The binder covers a mostly helical surface of oxoglutarate dehydrogenase from Mycobacterium, where tyrosines and small nonpolar residues lie among charged side chains, next to a stretch of loop. It is a 69-residue minibinder with two helices facing that surface. Every structure and outcome here is computed, and none has been measured.

Target sequence: MSEIKDFTEIKFRSVLEEPTYEDGIGDRSKVRRVLLTSGKLYYELAARKAKDHRDDIAIVRIEQLAPLPRRRLRETLDRYPSVDQYFWVQEEPANQGAWPRFGLELPELLPDKLTGLKRISRRAMSAPSSGSSKVHAVEQQEIIDLAFG

Starting binder: QSELYRDIVNVFISNINRYIRAIARTRRRIYIASRRRDYAARERYAYRLEDFIEILAALLREFYEFLHQ

Predicted starting complex, target first:
């Protein structure tokens, strides 16, 4: 019991910023939009940010999903003084993945920042029964386009 | 599609290089703090160094998994 708590309390990586802000080179004051995500979707978002040169959009990974890291998340988001848009971005449809839980919990954790939190995801009925890789790729592109649109 | 794959590889490589440079800078700051006998700064930089090394290790593991999926 206490051993698990100790590991959780020591983890500084429960919320990760992009390297450009971690190394002090990137300018957080230019950021107007934060994309909250988890897992490997980060890399597709980061690739699009780099391609489009979007210094006004920051990507924040949440690595610890249960319990949500309230302190680390507040400390991280407080570092971006000019943000007026927050999105949760996931590959899963709206009724799956983290959104059914996070859409309720994140605004309660950080009401001053995340009351306006919005979702970007696949639609609940967007997947074809055939499992077409072409449709999957189009849907993935639509998620990325919405995040950066 | 292969363009997206290449763009993601470039993100991995860029992130890896940034953390390698951050590690090098932090090691220099530890060296300087040691020469100045600034133990508080040395301790803060030591924690920062451990953090960067752990992030880089996780990033390399994720890159390996990406390349072999």
């Amino acid at each position: 019991m206490s051993e698990i708590k100790d590991f959780t309390e020591i983890k500084f990586r429960s919320v990760l910023e992009e390297p450009t802000y971690e190394d002090g080179i990137g300018d957080r004051s230019k950021v107007r939009r934060v994309l909250l995500t988890s897992g490997k979707l980060y890399y597709e978002l980061a690739a699009r940010k780099a391609k489009d040169h979007r210094d006004d959009i920051a990507i924040v990974r949440i690595e610890q999903l249960a319990p949500l890291p309230r302190r680390r998340l507040r400390e991280t988001l407080d570092r971006y003084p000019s943000v007026d848009q927050y999105f949760w971005v996931q590959e899963e449809p709206a009724n799956q993945g983290a959104w059914p839980r996070f859409g309720l919990e994140l605004p309660e954790l950080l009401p001053d920042k995340l009351t306006g939190l919005k979702r970007i995801s696949r639609r609940a009925m967007s997947a074809p029964s055939s499992g077409s890789s072409k449709v999957h790729a189009v849907e993935q592109q639509e998620i990325i386009d919405l995040a950066f649109g | 599609q292969s363009e997206l794959y290449r763009d993601i590889v470039n993100v991995f490589i860029s992130n890896i290089n940034r953390y390698i440079r951050a590690i090098a800078r932090t090691r220099r700051r530890i060296y300087i703090a040691s020469r100045r006998r600034d133990y508080a700064a040395r301790e803060r930089y030591a924690y920062r160094l451990e953090d960067f090394i752990e992030i880089l290790a996780a990033l390399l593991r994720e890159f390996y998994e990406f390349l072999h999926q």

Each round mutates the running best, which at first is the starting binder. Mutated residues always belong to the binder, and the partners they touch belong to the target.

Round 1 changes Phe52 to Leu and Ala58 to Ile, both in the second helix. Phe52 only grazes the target's Glu22, and Ala58 has no lasting contact. The variant is predicted to bind the target better. Leu52 still grazes Glu22, while Ile58 reaches the target's Arg13, and binder Asn15 gains a hydrogen bond to Tyr42. The larger side chain at 58 may fill empty space, though this round cannot separate the two mutations. Both carry forward.

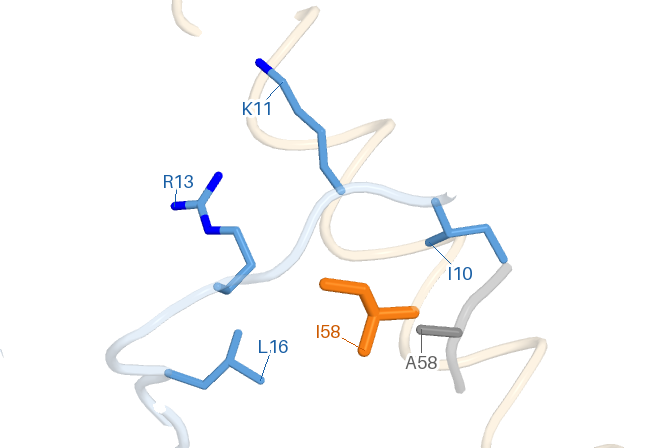
Ala58 to Ile near the target's Ile10, Lys11, Arg13 and Leu16, with the old side chain gray, the new one orange and target residues blue. Only one of the repeated predictions is pictured each time, with dashes for its possible hydrogen bonds; the description keeps to bonds found in a majority of the models.

Round 2 changes Phe12 to Leu in the first helix, where the ring rests against the target's Tyr43. Predicted affinity is sharply reduced. Leu12 still touches Tyr43, but binder Leu59 loses its contact with that tyrosine. The aromatic ring probably completes a snug cluster that a smaller hydrophobic side chain cannot maintain.

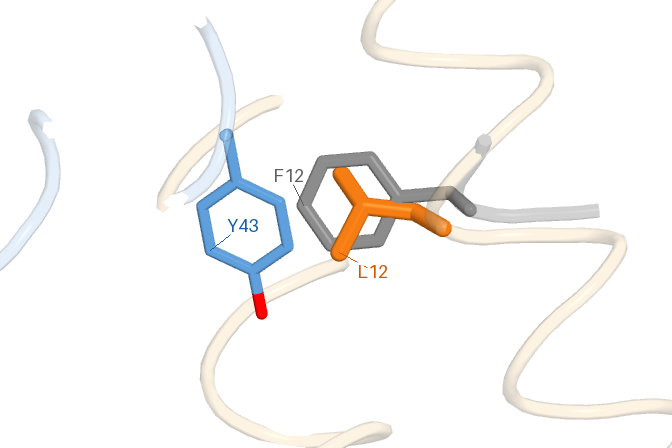
Phe12 to Leu beside the target's Tyr43.

Round 3 changes Ile8 to Ala and Glu62 to Leu. Ile8 lies against the target's Tyr43. Glu62, in the second helix, touches Lys40 and Tyr43, hydrogen-bonds to Tyr43 and forms a salt bridge with Arg61. In the prediction, this binder falls far short of the running best. No reliable bound arrangement emerges. Leucine cannot supply the glutamate's polar bonds and alanine offers less packing surface, so either loss could matter.

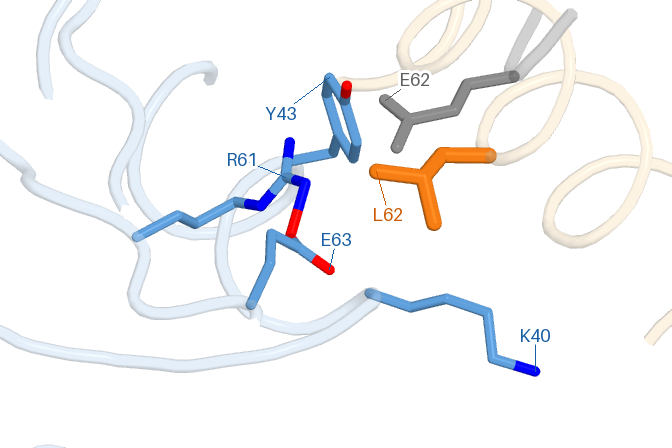
Glu62 to Leu among the target's Lys40, Tyr43, Arg61 and Glu63.

Round 4 changes Tyr19 to Lys, replacing a first-helix ring that lies against the target's Pro19 and Glu22. Edited this way, the binder is expected to bind much less strongly. Lys19 keeps contact with Pro19 and forms salt bridges with Glu22 and Asp23, but binder Asn15 and Arg25 lose hydrogen bonds. Exposed salt bridges compete with water, and these apparently cannot replace a broad ring against proline.

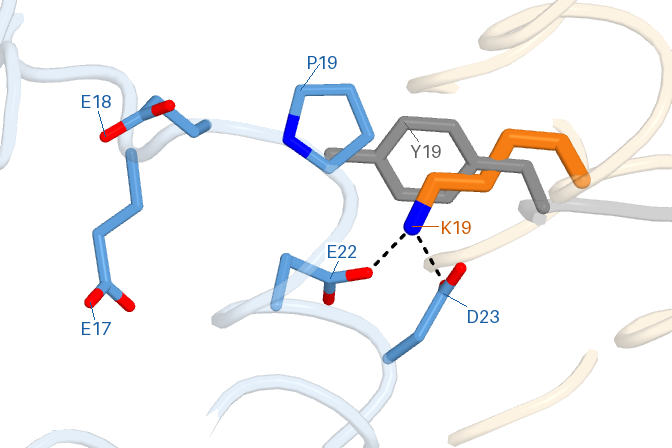
Tyr19 to Lys near the target's Pro19, Glu22 and Asp23.

Round 5 changes Arg44 to Lys, at a second-helix position with no regular partner on the target. Given this mutation, binding is expected to be essentially unaltered. Lys44 finds no partner either, as suits an exchange of like charges away from the interface. The running best keeps Arg44.

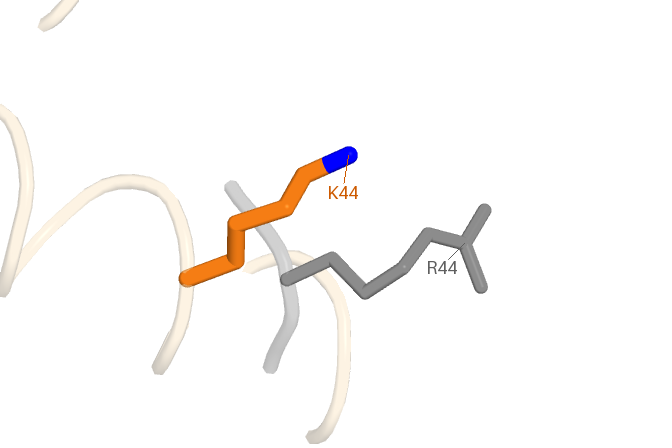
Arg44 to Lys, with no target residue near enough to draw.

Round 6 changes Leu52 to Phe and Glu54 to Asp. Leu52 brushes the target's Glu22, while Glu54 forms salt bridges with Lys11 and Arg13. With both applied, predicted binding stays about flat. Phe52 settles against Glu22, and the shorter Asp54 keeps the Arg13 bridge and touches Ile10 but gives up Lys11. Neither is kept. Since restoring Phe52 has no evident cost here, Ile58 looks the likelier source of the gain in round 1.

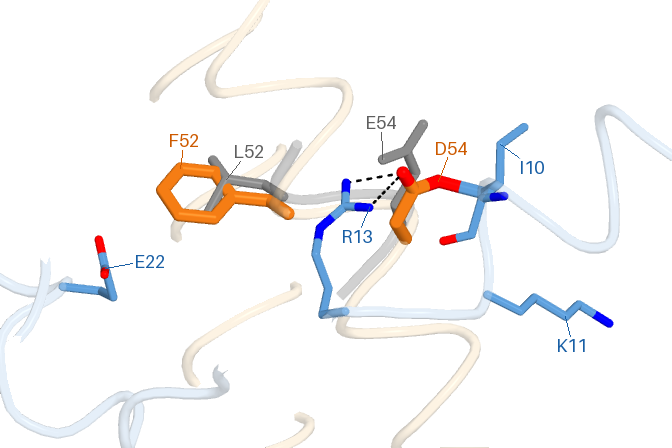
Glu54 to Asp and Leu52 to Phe near the target's Ile10, Lys11, Arg13 and Glu22.

Round 7 changes Asn15 to Phe. This first-helix asparagine touches the target's Pro19 and hydrogen-bonds to Tyr42. The Phe15 variant is predicted to bind the target better. The hydrogen bond goes, as does binder Ile8's contact with Tyr43, but the ring lies against Pro19, Tyr42 and Ala46 together. Covering this largely nonpolar patch seems worth more than the polar bond. Phe15 joins the running best.

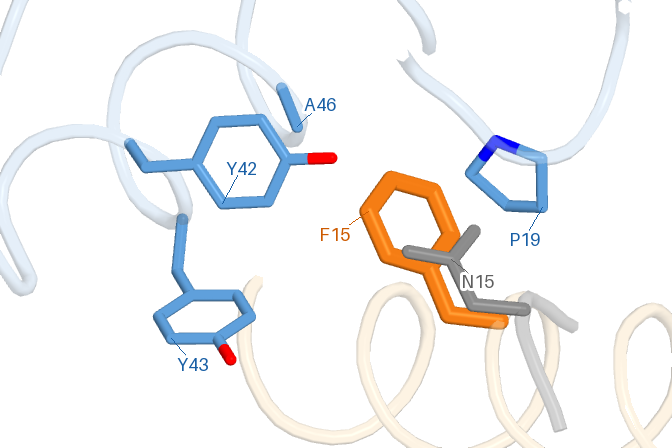
Asn15 to Phe among the target's Pro19, Tyr42, Tyr43 and Ala46.

Round 8 changes Asp51 to Ala and Glu62 to Arg. Asp51 scarcely reaches the target's Arg13, whereas Glu62 engages Lys40, Tyr43 and Arg61. Computed affinity is greatly reduced, and the binder cannot be placed with confidence. A positive charge facing Lys40 and Arg61 is the natural suspect, although Ala51 is not tested alone.

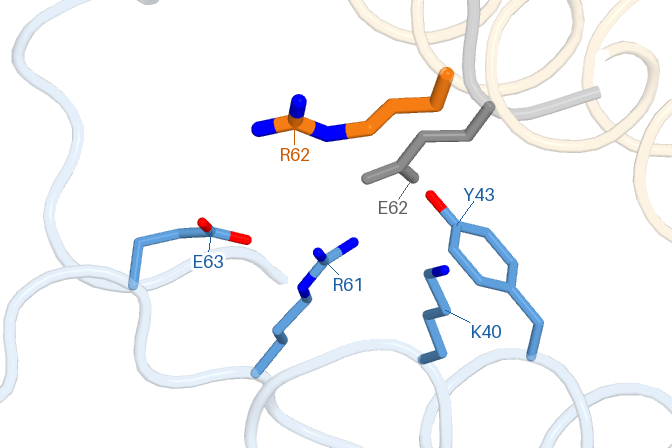
Glu62 to Arg among the target's Lys40, Tyr43, Arg61 and Glu63.

Round 9 changes Val11 to Leu and Glu62 to Asn. Val11, in the first helix, sits against the target's Ala46 and Ala47, and Glu62 has its bonds to Tyr43 and Arg61. This binder is predicted to underperform the running best by a wide margin. Its position on the target is uncertain. Asparagine is polar but shorter and uncharged, so it cannot form the salt bridge, and leucine might also crowd the alanines.

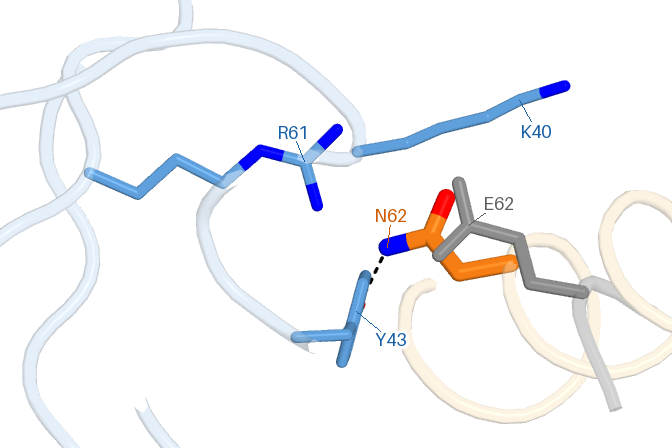
Glu62 to Asn near the target's Lys40, Tyr43 and Arg61.

Round 10 changes Glu54 to Asp by itself. In the current running best, Glu54 touches the target's Lys11. With this mutation, the binder is expected to bind about as strongly. Asp54 holds no consistent contact, suggesting that this position's ties to the target's loop contribute little. Glu54 stays.

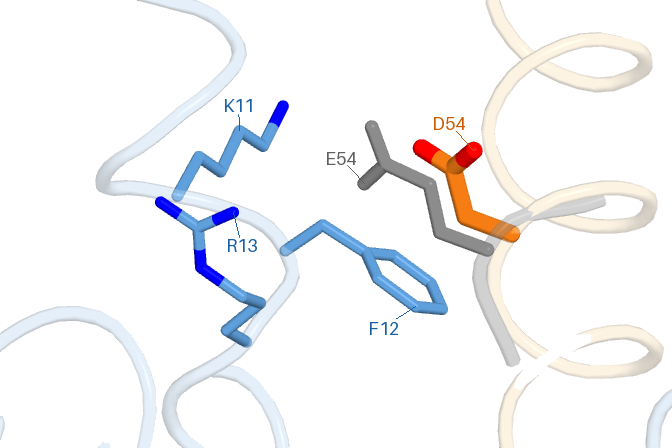
Glu54 to Asp near the target's Lys11, Phe12 and Arg13.

Round 11 changes Phe15 to Arg and Glu62 to Trp. Phe15 covers the target's Pro19, Tyr42 and Ala46, while Glu62 sits by Lys40, Tyr43 and Arg61. Given these mutations, predicted binding is severely diminished. No dependable complex is found. Putting a charge on the nonpolar patch and a bulky ring at the charged site could each be harmful.

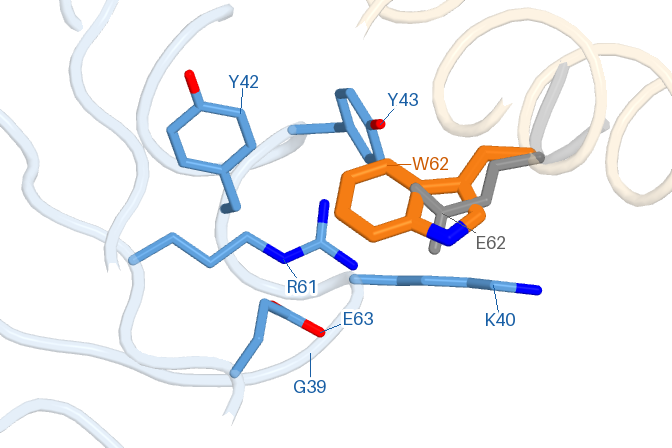
Glu62 to Trp, with the variant laid onto the earlier design's pose, near the target's Lys40, Tyr42, Tyr43 and Arg61.

Round 12 changes Asp51 to Arg, reversing the charge of a second-helix residue that just brushes the target's Arg13. If this is applied, binding is predicted to stay roughly level. Arg51 touches the target's Phe12, hydrogen-bonds to the backbone of Phe12 and Val15, and forms a salt bridge with Glu22. It also approaches the target's Arg72, and repulsion there may offset the gains. Asp51 stays.

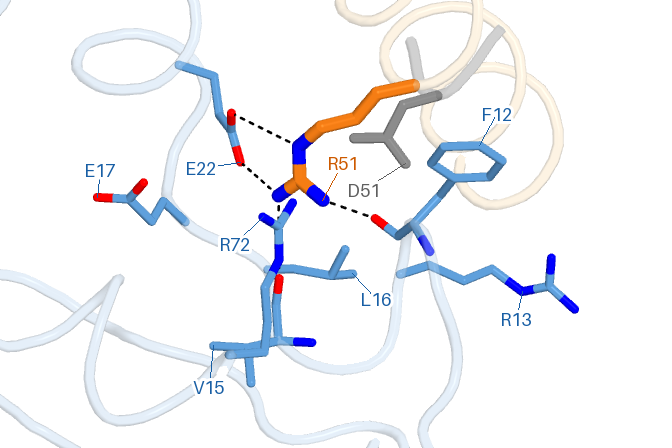
Asp51 to Arg near the target's Phe12, Val15, Glu22 and Arg72.

Round 13 changes Leu52 to Gly and Glu65 to Ser. Leu52 now has no persistent contact, and Glu65, late in the second helix, forms a salt bridge with the target's Lys40. The variant is predicted to bind the target far worse. Neither new residue holds a contact, and binder Arg48 loses its salt bridge with Glu22. The lost bridges may be responsible, as may glycine's tendency to loosen a helix.

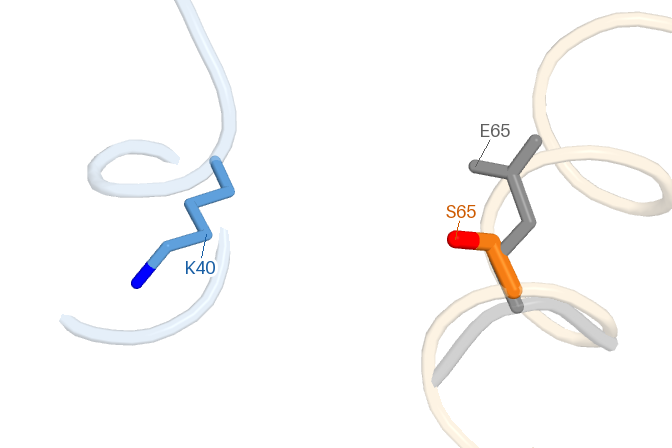
Glu65 to Ser beside the target's Lys40.

Round 14 changes Tyr19 to Asn and Leu59 to Ile. Tyr19 rests on the target's Pro19, and Leu59 on Tyr43. Modelled affinity is reduced. Both replacements barely reach those partners, and a new salt bridge from binder Arg21 to Asp23 does not make up the difference. Looser packing at either site is a plausible cause.

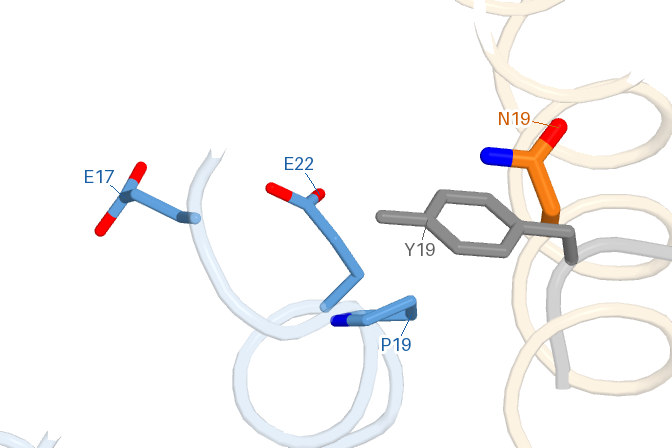
Tyr19 to Asn near the target's Glu17, Pro19 and Glu22.

Round 15 changes Glu3 to Ile and Arg18 to Gln. Glu3, in the N-terminal loop, forms a salt bridge with the target's Lys51. Arg18, in the first helix, touches Pro19 and Thr20 and pairs with Asp23. This binder is predicted to outbind the running best. Ile3 nestles against the target's Ala47 and Arg48, and the backbone of binder residues 1 to 3 hydrogen-bonds to Arg48, Lys51 and Gln141. Gln18 stays on Pro19 and bonds to the Thr20 backbone. A hydrophobic anchor may be settling the terminus, though the credit cannot be divided. Both mutations carry forward.

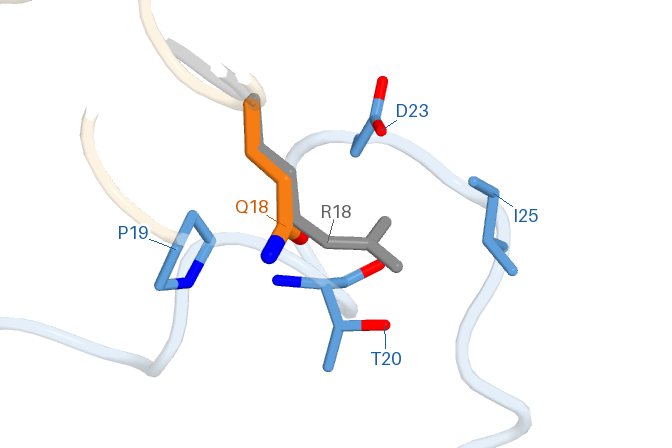
Arg18 to Gln near the target's Pro19, Thr20 and Asp23.

Round 16 changes Leu4 to Trp and Gln18 to Arg. Leu4 skims the target's Lys51, and Gln18 contacts Pro19 and the Thr20 backbone. So edited, the binder is expected to bind less strongly. Trp4 lies against the target's Arg48 and Gln141, bonding to the latter, and Arg18 regains Asp23. However, binder Gln1 and Ser2 lose their backbone hydrogen bonds. The large ring may displace the terminus, but Arg18 could share the blame.

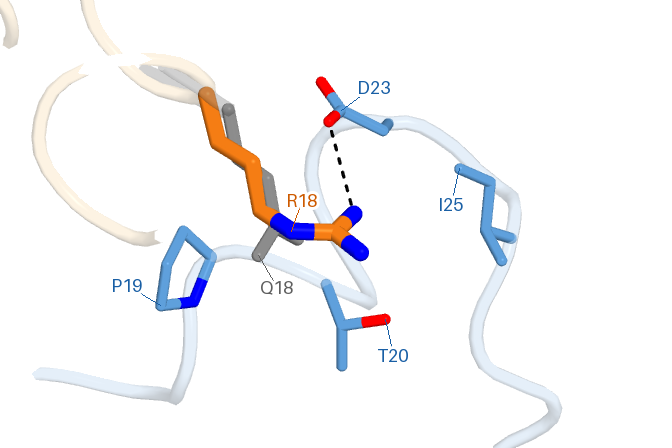
Gln18 to Arg near the target's Pro19, Thr20 and Asp23.

Round 17 changes Ser2 to Tyr and Ile3 to Trp. The Ser2 backbone bonds to the target's Lys51, while Ile3 contacts Ala47, Arg48 and Gln141. Given this pair, the expectation is diminished binding. Tyr2 holds no contact, Trp3 only grazes Lys51, and binder Gln1 loses its backbone bonds. The aromatics seem too bulky, together at least, for the terminus to lie close.

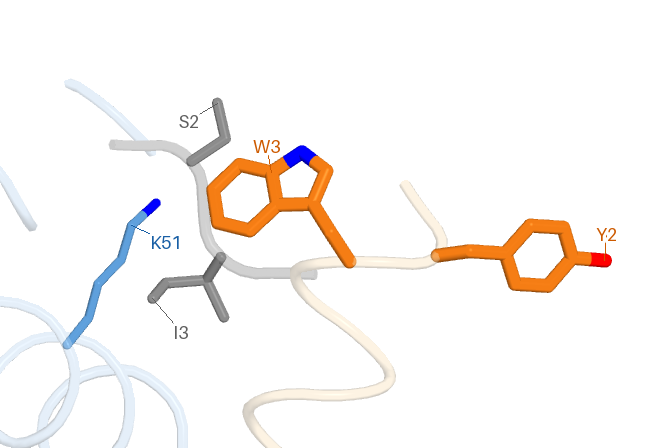
Ile3 to Trp and Ser2 to Tyr near the target's Lys51, with the old binder laid onto the new pose.

Round 18 changes Phe15 to His and Glu65 to Lys. Phe15 spans the target's Pro19, Tyr42 and Ala46, and Glu65 pairs with Lys40. With both applied, predicted binding goes down. His15 keeps Pro19 and hydrogen-bonds to Tyr42 but loses Ala46, and Lys65 has no partner. Poorer nonpolar coverage and the lost salt bridge could both contribute.

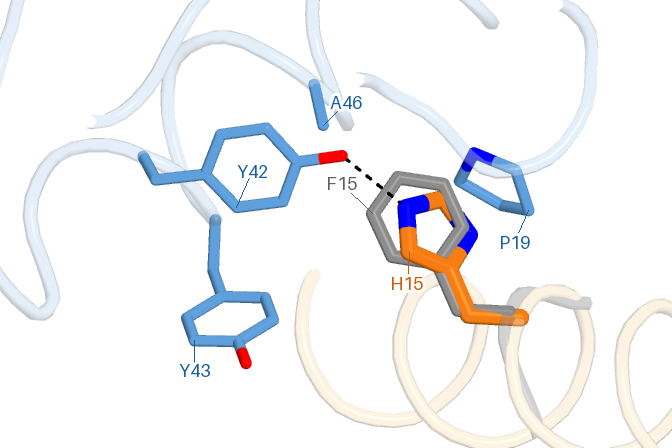
Phe15 to His among the target's Pro19, Tyr42, Tyr43 and Ala46.

The best design overall comes from round 15 and carries Ile3, Phe15, Gln18, Leu52 and Ile58. It is predicted to bind far better than the starting binder, with a confidently modelled interface.

Final binder: QSILYRDIVNVFISFINQYIRAIARTRRRIYIASRRRDYAARERYAYRLEDLIEILAILLREFYEFLHQ

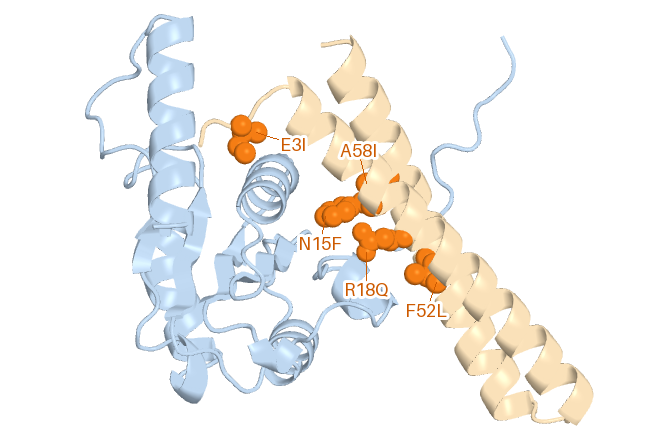
The final complex, with the target pale blue, the binder pale orange and side chains that differ from the start as orange spheres.

On this target, the predictions favor a hydrophobic core with well-matched polar contacts around it. The clearest preferences, each tested alone, are for aromatic rings: binder Phe12 on the target's Tyr43, Phe15 across Pro19, Tyr42 and Ala46, and Tyr19 on Pro19. Binder Val11 and Leu59 complete the core, though they change only in pairs.

The predictions also favor glutamate at binder positions 62 and 65, facing the target's Lys40 and, for 62, Tyr43 and Arg61. Every variant lacking Glu62 loses a reliable pose, although each carries a second mutation. At the N-terminus they favor a compact hydrophobic residue at 3, introduced together with Gln18, and room for the backbone to bond to the target. Ile58 arrives with a gain but shows no steady contact in the final complex, while positions 44, 51 and 54 tolerate the single swaps tried.

The changes to avoid, by these predictions, are giving up core rings, removing the acidic side chains and, more tentatively, crowding the N-terminus with aromatics or putting glycine in the second helix. An added salt bridge is, by itself, no sign of better predicted binding.